# Mutating a nanobody against a bacterial nucleotidyltransferase domain protein

Our target is a polymerase beta nucleotidyltransferase domain-containing protein from bacteria.

Here is its sequence: MKAHLKAELRKLRVSIVYLFGSRAIGRTSRLSDVDIGIVLKKSPYEEDTRALYHSLYEIFTGIYPASKLDIVLLQTAPLSLQYSAIKDGKIIYEEDSKSTADYENRVINQYLDFRPVLDLFDRVTMKRYAKA

And here is the starting nanobody, numbered sequentially along the chain: QVQLVESGGGLVQAGGSLRLSCAASGITFSKYIAAWYRQDPGKQRALVARIRAEGSTNYDDSVKGRFTISRDNAKNTVHLQMNSLKPEDTAVYYCNAFFFDLVANYWGQGTQVTVSS

The two are predicted to dock like this:
């Protein structure tokens, strides 16, 4: 990633950027081919999310076509989406190594805590096929 | 059956070096997030270093620049090169492997590292 783009992301207090496609989230038909997952240094609930999304779209539409681009604040997303982004996504920006490990370990540990419930639902349910 | 076997621990003087190894059997280690954790007496296990399947690495701040995690896929092993060792690095070091697809989480038995002043 270009140094100019990294400086803009740091100014927005972005900690991690994941690049992942619709395949990374358990494939059903989606309009976007490119999903950008954002992890902030601070709580996303302390930010004006409209201004933040506007700035993020300005940055990434310089790289990807707007019609194919979807940006998600991962910290506000369901755990399954966060897990899928970490599992299948590519990190295209990280501010520092420790913060990335801390976020990813938190998601992994939360997912491990829910594993017995998820295993039961996988055996008796079609949730992955019902997602749109 | 999955096993992670650590080796390379021991007693070393401050300023010295050790190289820890973790040999995996029953899994293809290259597909896993591999990590080294350490446990100080009376404390919980703490992340020291980890390496993702694609090769990117993460380090605790206290070891950054001194320790290096690496992978040898041909030997199905992961290593921790520990340089400039300090007495506060004294701990039991554990190898860990995590695989997203199966939500599989494995631990080794641990190897003691003791750094004398």
């Amino acid at each position: 990633m270009k140094a100019h783009l990294k400086a803009e992301l740091r100014k927005l207090r972005v900690s991690i950027v994941y690049l992942f496609g619709s395949r990374a989230i358990g494939r059903t038909s989606r309009l976007s081919d490119v999903d950008i997952g954002i992890v902030l240094k601070k709580s996303p609930y302390e930010e004006d999310t409209r201004a933040l999304y506007h700035s993020l779209y300005e940055i990434f539409t310089g790289i990807y076509p707007a019609s194919k681009l979807d940006i998600v604040l991962l910290q506000t997303a369901p755990l399954s989406l966060q897990y899928s982004a970490i599992k299948d996504g590519k990190i295209i920006y990280e501010e520092d190594s420790k913060s990335t490990a801390d976020y990813e370990n938190r998601v992994i540990n939360q997912y491990l805590d829910f594993r017995p419930v998820l295993d039961l639902f996988d055996r008796v349910t079609m949730k992955r096929y019902a997602k749109a | 059956q999955v096993q992670l076997v650590e080796s390379g621990g021991g007693l070393v003087q401050a300023g010295g070096s050790l190289r820890l190894s973790c040999a995996a059997s029953g899994i293809t280690f290259s597909k896993y997030i591999a990590a080294w954790y350490r446990q100080d007496p009376g404390k919980q296990r703490a992340l020291v270093a980890r390496i993702r399947a694609e090769g990117s690495t993460n380090y605790d701040d206290s070891v950054k620049g001194r320790f290096t995690i690496s992978r040898d896929n041909a030997k199905n092993t992961v290593h921790l090169q520990m340089n400039s060792l300090k007495p506060e690095d004294t701990a039991v070091y554990y190898c860990n492997a995590f695989f997203f697809d199966l939500v599989a989480n494995y631990w080794g038995q641990g190897t003691q590292v003791t750094v004398s002043s």

Every structure we discuss is a computed model, and every effect on binding is predicted from those models rather than measured.

## Phe98His and Phe99Asp

We begin with Phe98His and Phe99Asp in the nanobody's CDR3 loop, and predicted affinity rises over the starting design. Phe98 lies against the target's Tyr83, Ile108 and Leu112. Histidine keeps a flat ring against the aliphatic pair and adds a hydrogen bond to Tyr83, while position 99 only grazes Tyr83 before and after. Elsewhere, the binder's Arg52 gains contacts with target Gly89 and Ile91, and the binder's Val103 meets Tyr83.

A ring with a polar group plausibly suits position 98, but we cannot divide the credit between the mutations. Both carry forward, and this mutant becomes the reference, the best design so far, on which new mutants are built and against which they are judged.

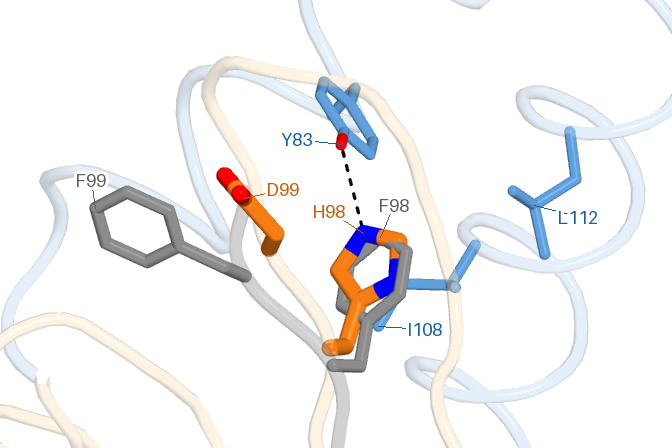
Phe98His and Phe99Asp beside target Tyr83, Ile108 and Leu112, with old side chains in gray, new ones in orange and target residues in blue. Here and below, any dashes link polar atoms that lie close in one sampled model; the text counts only contacts that most of the models share.

## Asp99Glu and Asp101Leu

With Asp99Glu and Asp101Leu, also in CDR3, predicted binding is far weaker. The binder's Asp101 forms a salt bridge with target Lys87, which uncharged leucine cannot replace. That loss is a likely cause, although Glu99 may contribute, and the mutant has no reliable placement on the target for us to inspect. We keep the reference.

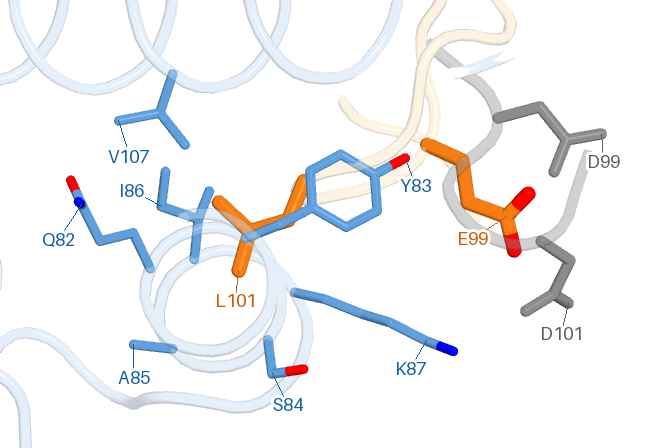
Asp99Glu and Asp101Leu laid onto the reference's pose, near target residues including Tyr83, Ile86 and Lys87.

## Phe100Val

Next comes Phe100Val, and predicted affinity falls sharply. In the reference, this CDR3 phenylalanine nestles among the target's Tyr83, Ile86, Lys87 and Ile108, and its backbone hydrogen bonds to Tyr83. With valine, the model settles on no convincing complex. Valine is hydrophobic too, but it is short and branches close to the backbone, so it probably cannot fill the same space. Phe100 stays.

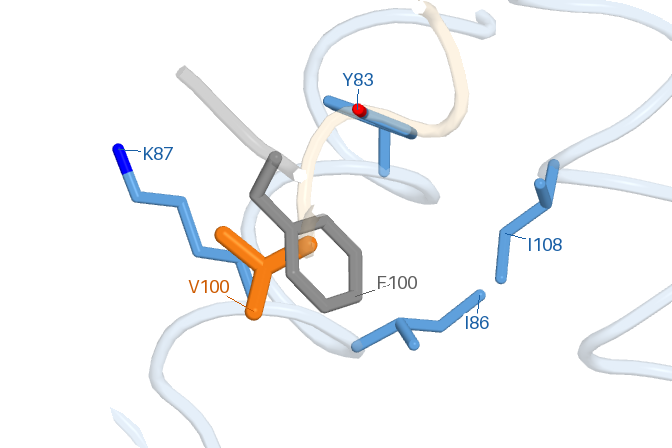
Phe100Val laid onto the reference's pose, among target Tyr83, Ile86, Lys87 and Ile108.

## Arg50Lys

Over in CDR2, Arg50Lys is predicted to impair binding severely. The binder's Arg50 rests against Ala101 and Glu104 on a target helix and makes a salt bridge with that glutamate. Lysine preserves the charge, yet the mutant's binding mode becomes uncertain. We can infer that arginine's longer reach, or its flat guanidinium group with several hydrogen bond donors, matters here. We retain arginine.

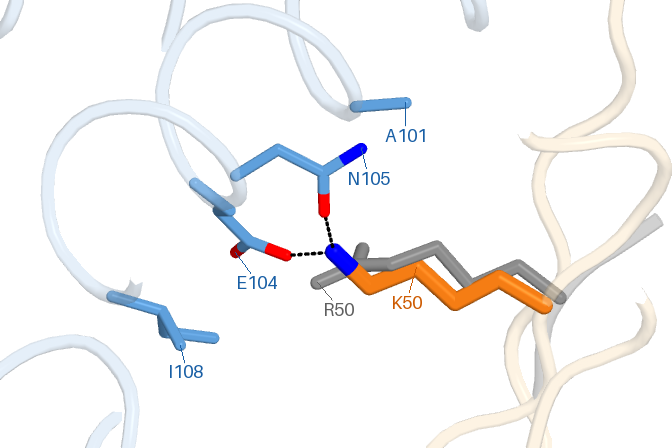
Arg50Lys with target Ala101, Glu104, Asn105 and Ile108.

## Arg52Asp and Val103Phe

When Arg52Asp in CDR2 is paired with Val103Phe in CDR3, predicted affinity is much lower. Arg52 ties together several parts of the target: it hydrogen bonds to the backbone of Ile86 and Gly89, leans on Ile91 and forms a salt bridge with Glu104. Aspartate is shorter and would bring a negative charge toward that glutamate.

Val103, meanwhile, sits among target Tyr83, Tyr111, Leu112 and Arg115, where a phenyl ring may be too bulky. Either mutation could be responsible, and no dependable structure emerges to help us decide. Neither is kept.

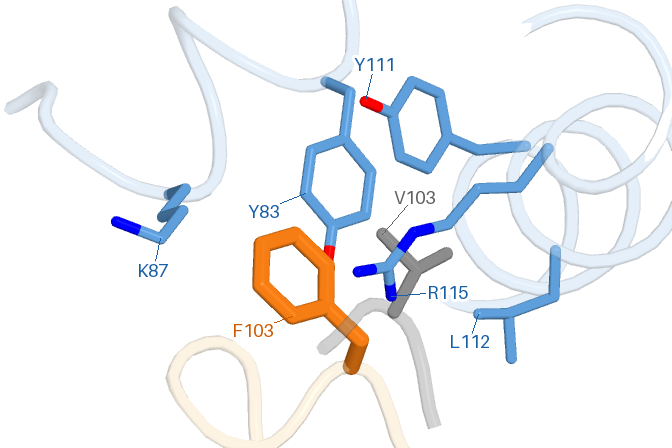
Val103Phe with target Tyr83, Lys87, Tyr111, Leu112 and Arg115.

## Asp99Glu and Phe100Tyr

Now take Asp99Glu with Phe100Tyr: predicted affinity decreases. The nanobody adopts a different pose, in which Tyr100 touches and hydrogen bonds to target Asp113, having left the site around Tyr83 and Ile86. Glu99 makes no lasting contact. The new hydrogen bond apparently does not repay the loss of the old arrangement, though we cannot say which mutation drives the move. The reference stands.

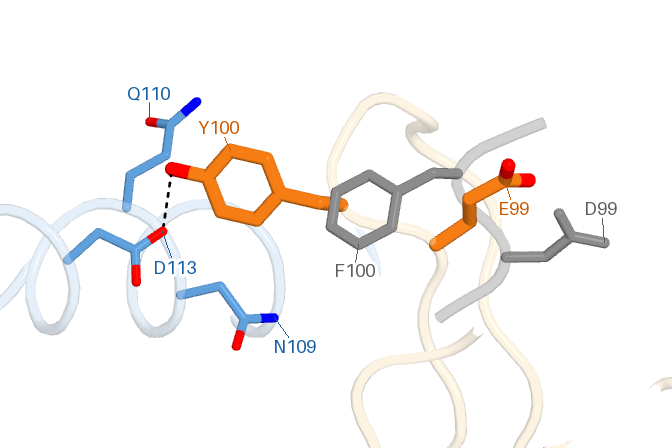
Asp99Glu and Phe100Tyr near target Asn109, Gln110 and Asp113, with the old binder laid onto the new pose.

## Phe100Leu

For Phe100Leu, predicted binding is weaker. Leucine preserves the backbone hydrogen bond to target Tyr83 and still lies against Tyr83 and Lys87, but it loses Ile86 and Ile108. The binder's Arg50 also slips off target Ala101. The penalty is milder than with valine, which fits the idea that a longer side chain fills more of the space the ring occupies. We stay with phenylalanine.

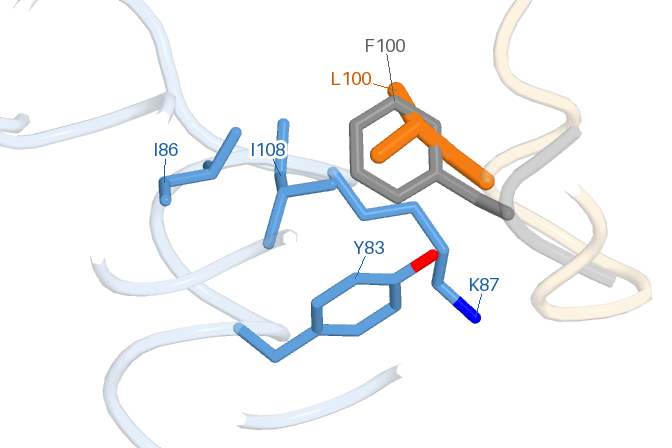
Phe100Leu among target Tyr83, Ile86, Lys87 and Ile108.

## Arg50Ser

Back in CDR2, Arg50Ser makes predicted affinity fall steeply. Serine is small and neutral, so it cannot form arginine's salt bridge with target Glu104 and is unlikely to cover Ala101. This is an argument from chemistry, since the mutant cannot be positioned with any certainty. We set it aside.

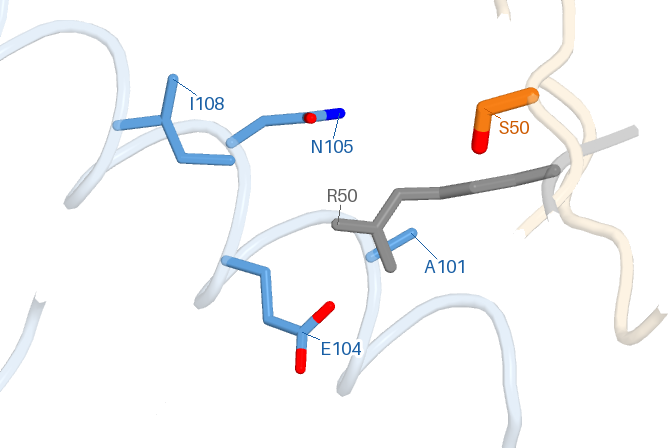
Arg50Ser with target Ala101, Glu104, Asn105 and Ile108.

## Arg50Leu

At the same position, Arg50Leu gives far lower predicted affinity. Leucine offers a nonpolar surface for target Ala101 but nothing to pair with the charge of Glu104, and again we get no trustworthy complex. Taken with lysine and serine, this suggests that the site needs arginine's combination of length, charge and hydrogen bonding geometry. Arg50 remains.

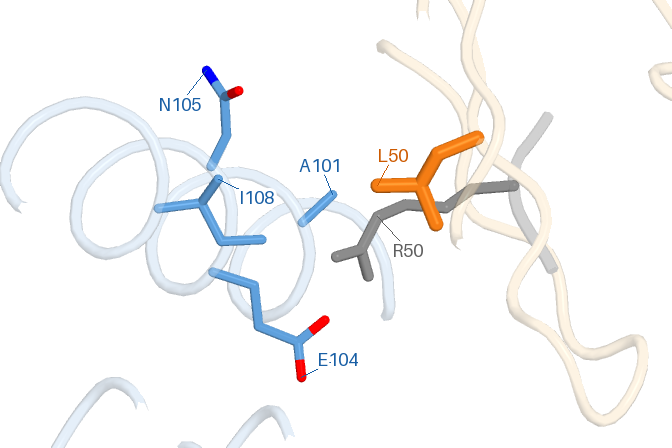
Arg50Leu with target Ala101, Glu104, Asn105 and Ile108.

## Tyr59Leu

Further along CDR2, Tyr59Leu leaves predicted affinity about the same. Tyr59 hydrogen bonds through its backbone to target Ser97, whereas leucine only brushes that serine. Neither the ring nor that bond seems to contribute much. The reference keeps its tyrosine.

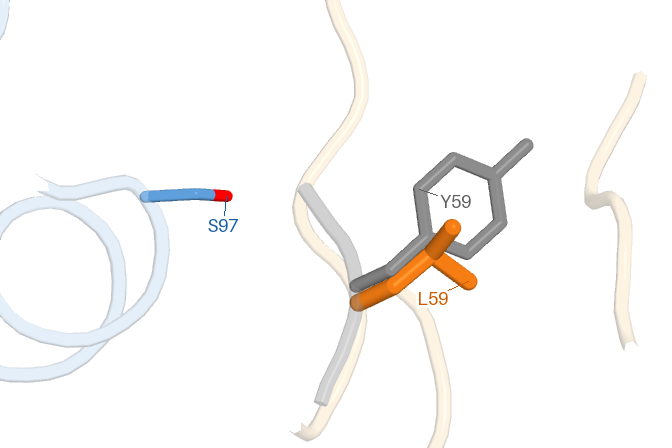
Tyr59Leu beside target Ser97.

## Ser56Thr

Ser56Thr, also in CDR2, is predicted to improve binding. Serine has no consistent contact with the target, and threonine only skims Ile91 and Glu94. The clearer changes involve its neighbours in the loop. Arg52 now lies against target Glu104, and Glu54 meets target Lys90 and hydrogen bonds to the backbone of Ile91.

Threonine's extra methyl group restricts its conformations, so it may help settle the loop against this strand of the target. This mutant becomes the reference.

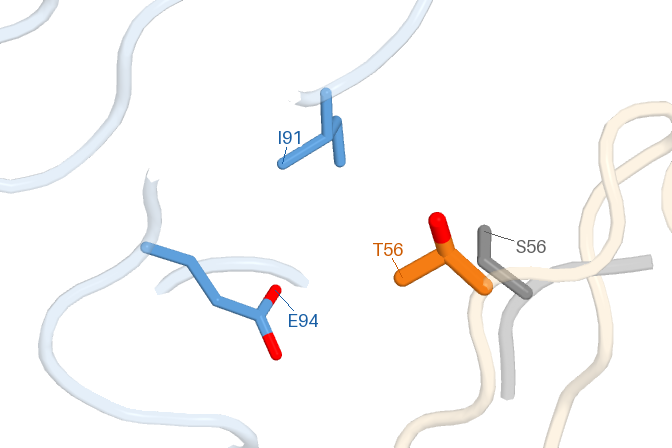
Ser56Thr beside target Ile91 and Glu94.

## His98Tyr and Ala104Arg

With His98Tyr and Ala104Arg in CDR3, predicted affinity increases. Like histidine, tyrosine hydrogen bonds to target Tyr83 and sits against Tyr83, Ile108 and Leu112. Position 104 makes only glancing contact with Leu112 either way. The binder's Tyr37 actually loses a hydrogen bond to target Asn105, and its Val103 loses contact with Tyr83.

These contacts do not explain the gain, and neither mutation is tested alone. Both enter the new reference.

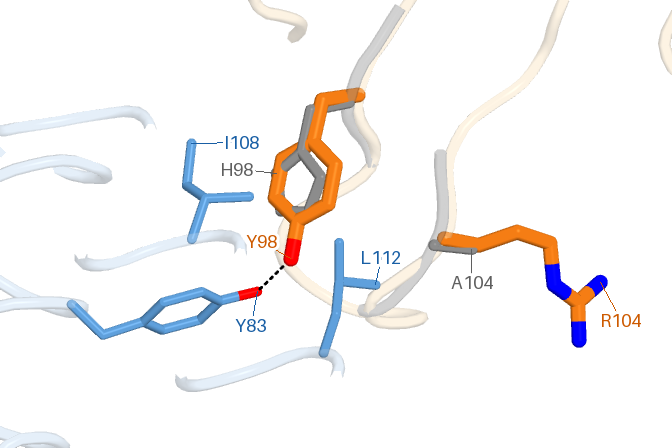
His98Tyr and Ala104Arg with target Tyr83, Ile108 and Leu112.

## Thr57Ile

After Thr57Ile in CDR2, predicted binding is essentially unchanged. Both side chains sit at the fringe of the interface, hardly reaching target Glu94 and Ser97. The backbone hydrogen bond from the binder's Tyr59 to Ser97 disappears, but so does a close approach of like charges between binder Asp61 and target Asp96. These effects may cancel, or each may be small. We keep threonine.

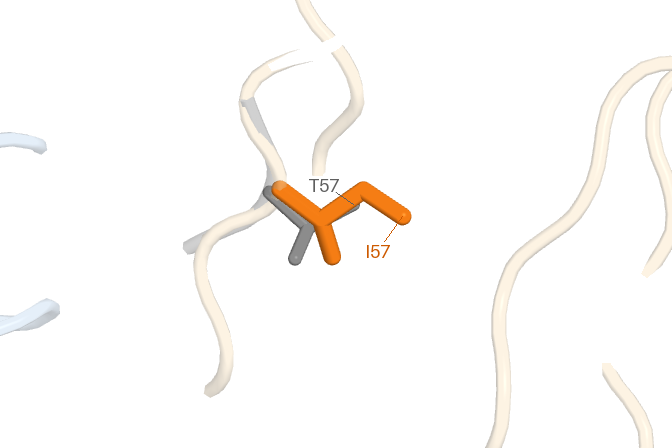
Thr57Ile, with no target residue close enough to be drawn.

## Tyr32Lys

Turning to CDR1, we have Tyr32Lys, and predicted binding is stronger. Neither residue holds a contact with the target, so the interface offers no direct explanation. Replacing an aromatic ring with a flexible, positive side chain could affect the neighbouring loops or the overall electrostatics, but that is conjecture. Lys32 joins the reference.

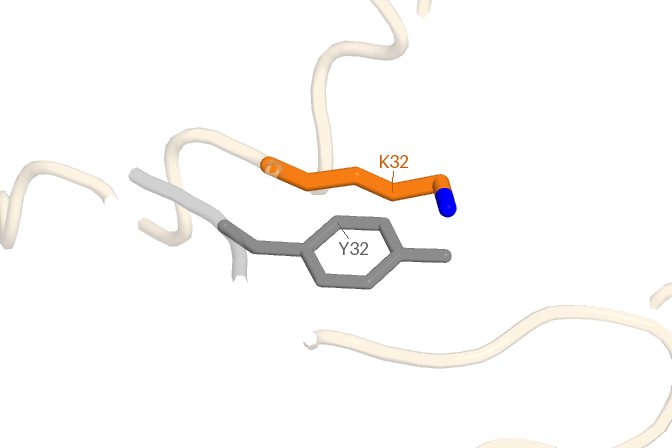
Tyr32Lys, with no target residue near enough to appear.

## Phe100Gln

With Phe100Gln in CDR3, predicted affinity is lower. The backbone hydrogen bond to target Tyr83 survives, but the side chain now rests only on Lys87, giving up Tyr83, Ile86 and Ile108. Farther away, binder Asp61 gains contact with target Lys98, and binder Asn58 stops leaning on target Ser97. A polar amide is probably a poor substitute for a phenyl ring in this largely nonpolar site. The reference is unchanged.

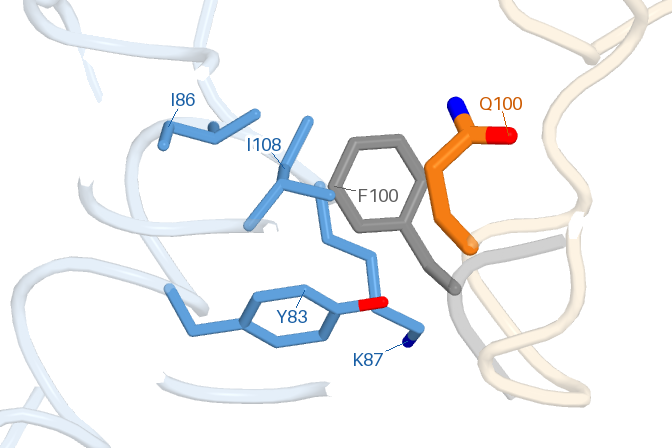
Phe100Gln among target Tyr83, Ile86, Lys87 and Ile108.

## Phe29Leu and Glu54Asp

Combine Phe29Leu in CDR1 with Glu54Asp in CDR2, and predicted affinity holds roughly steady. Position 29 does not engage the target in either form. Aspartate at 54 does what glutamate does, touching target Lys90 and hydrogen bonding to the backbone of Ile91, so the shorter acid appears adequate. Neither mutation carries forward.

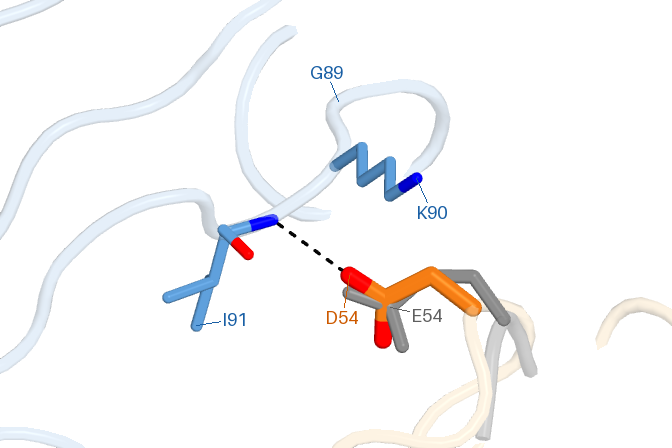
Glu54Asp beside target Gly89, Lys90 and Ile91.

## Phe100Tyr and Val103Phe

Phe100Tyr and Val103Phe together are predicted to impair binding greatly. Tyr100 stays in the usual CDR3 site and keeps its backbone hydrogen bond, contacting target Tyr83, Ile86 and Lys87 but losing Ile108. Val103 lies against target Tyr111, Leu112 and Leu118; phenylalanine keeps Tyr111 and trades the leucines for Tyr83 and Arg115. The binder's Asn58 also rearranges around target Ser97 and Ala101.

Both larger side chains thus lose aliphatic partners, which suggests a poorer fit, though we cannot apportion the blame. We keep the reference.

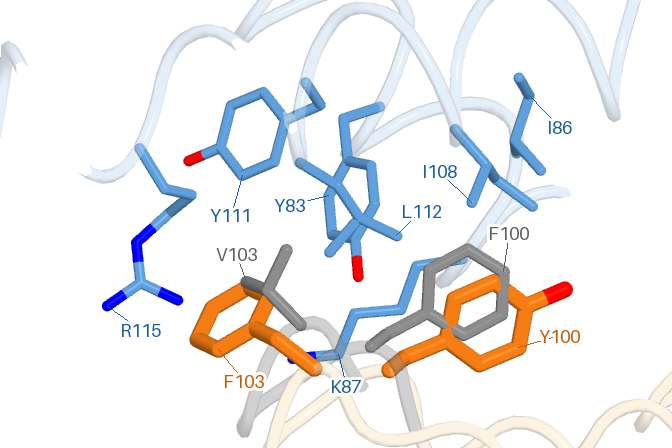
Phe100Tyr and Val103Phe with target Tyr83, Ile86, Lys87, Ile108, Tyr111, Leu112 and Arg115.

## Tyr32Lys, Ser56Thr, Phe98Tyr, Phe99Asp and Ala104Arg together

The best design overall carries Tyr32Lys, Ser56Thr, Phe98Tyr, Phe99Asp and Ala104Arg. Its predicted affinity is far higher than that of the starting nanobody, and its interface is modelled with confidence.

Here is its sequence: QVQLVESGGGLVQAGGSLRLSCAASGITFSKKIAAWYRQDPGKQRALVARIRAEGTTNYDDSVKGRFTISRDNAKNTVHLQMNSLKPEDTAVYYCNAYDFDLVRNYWGQGTQVTVSS

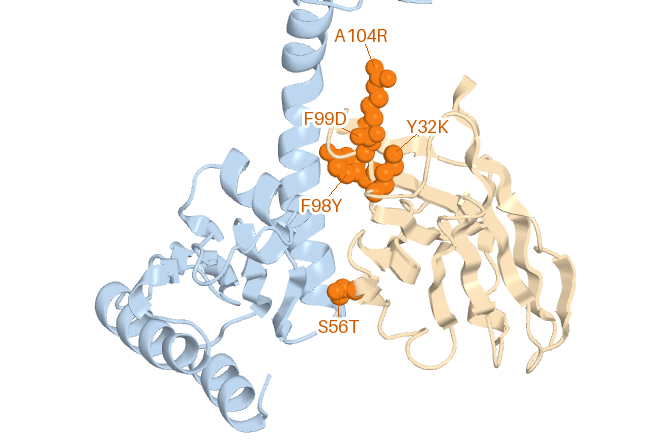
The whole final complex, with the target in pale blue, the binder in pale orange and the side chains that differ from the start as orange spheres.

So what does this target want from a binder? In CDR3, the predictions favor closely fitted, largely nonpolar side chains against its helices. Phenylalanine is preferred at 100, where it reaches both target Ile86 and Ile108. At 98, the favored mutants carry a ring that can also hydrogen bond to target Tyr83. Valine at 103 covers target Tyr111, Leu112 and Leu118, and aspartate at 101 pairs with target Lys87, although the evidence at 98, 101 and 103 comes from double mutants.

In CDR2, the predictions favor arginines at 50 and 52 converging on target Glu104, with the clearest case at 50. They also favor threonine at 56 and accept either acid at 54. Lysine at 32 in CDR1 helps without an evident contact. Arg104 deserves caution as a lesson, because it arrives with Tyr98 and ends up near the like charge of target Arg115.

The predictions argue against replacing the binder's Arg50, even with lysine, and against putting a smaller or more polar residue at 100. With less certainty about the individual mutations, they also disfavor reversing the charge at 52, removing it at 101 and placing a bulky ring at 103.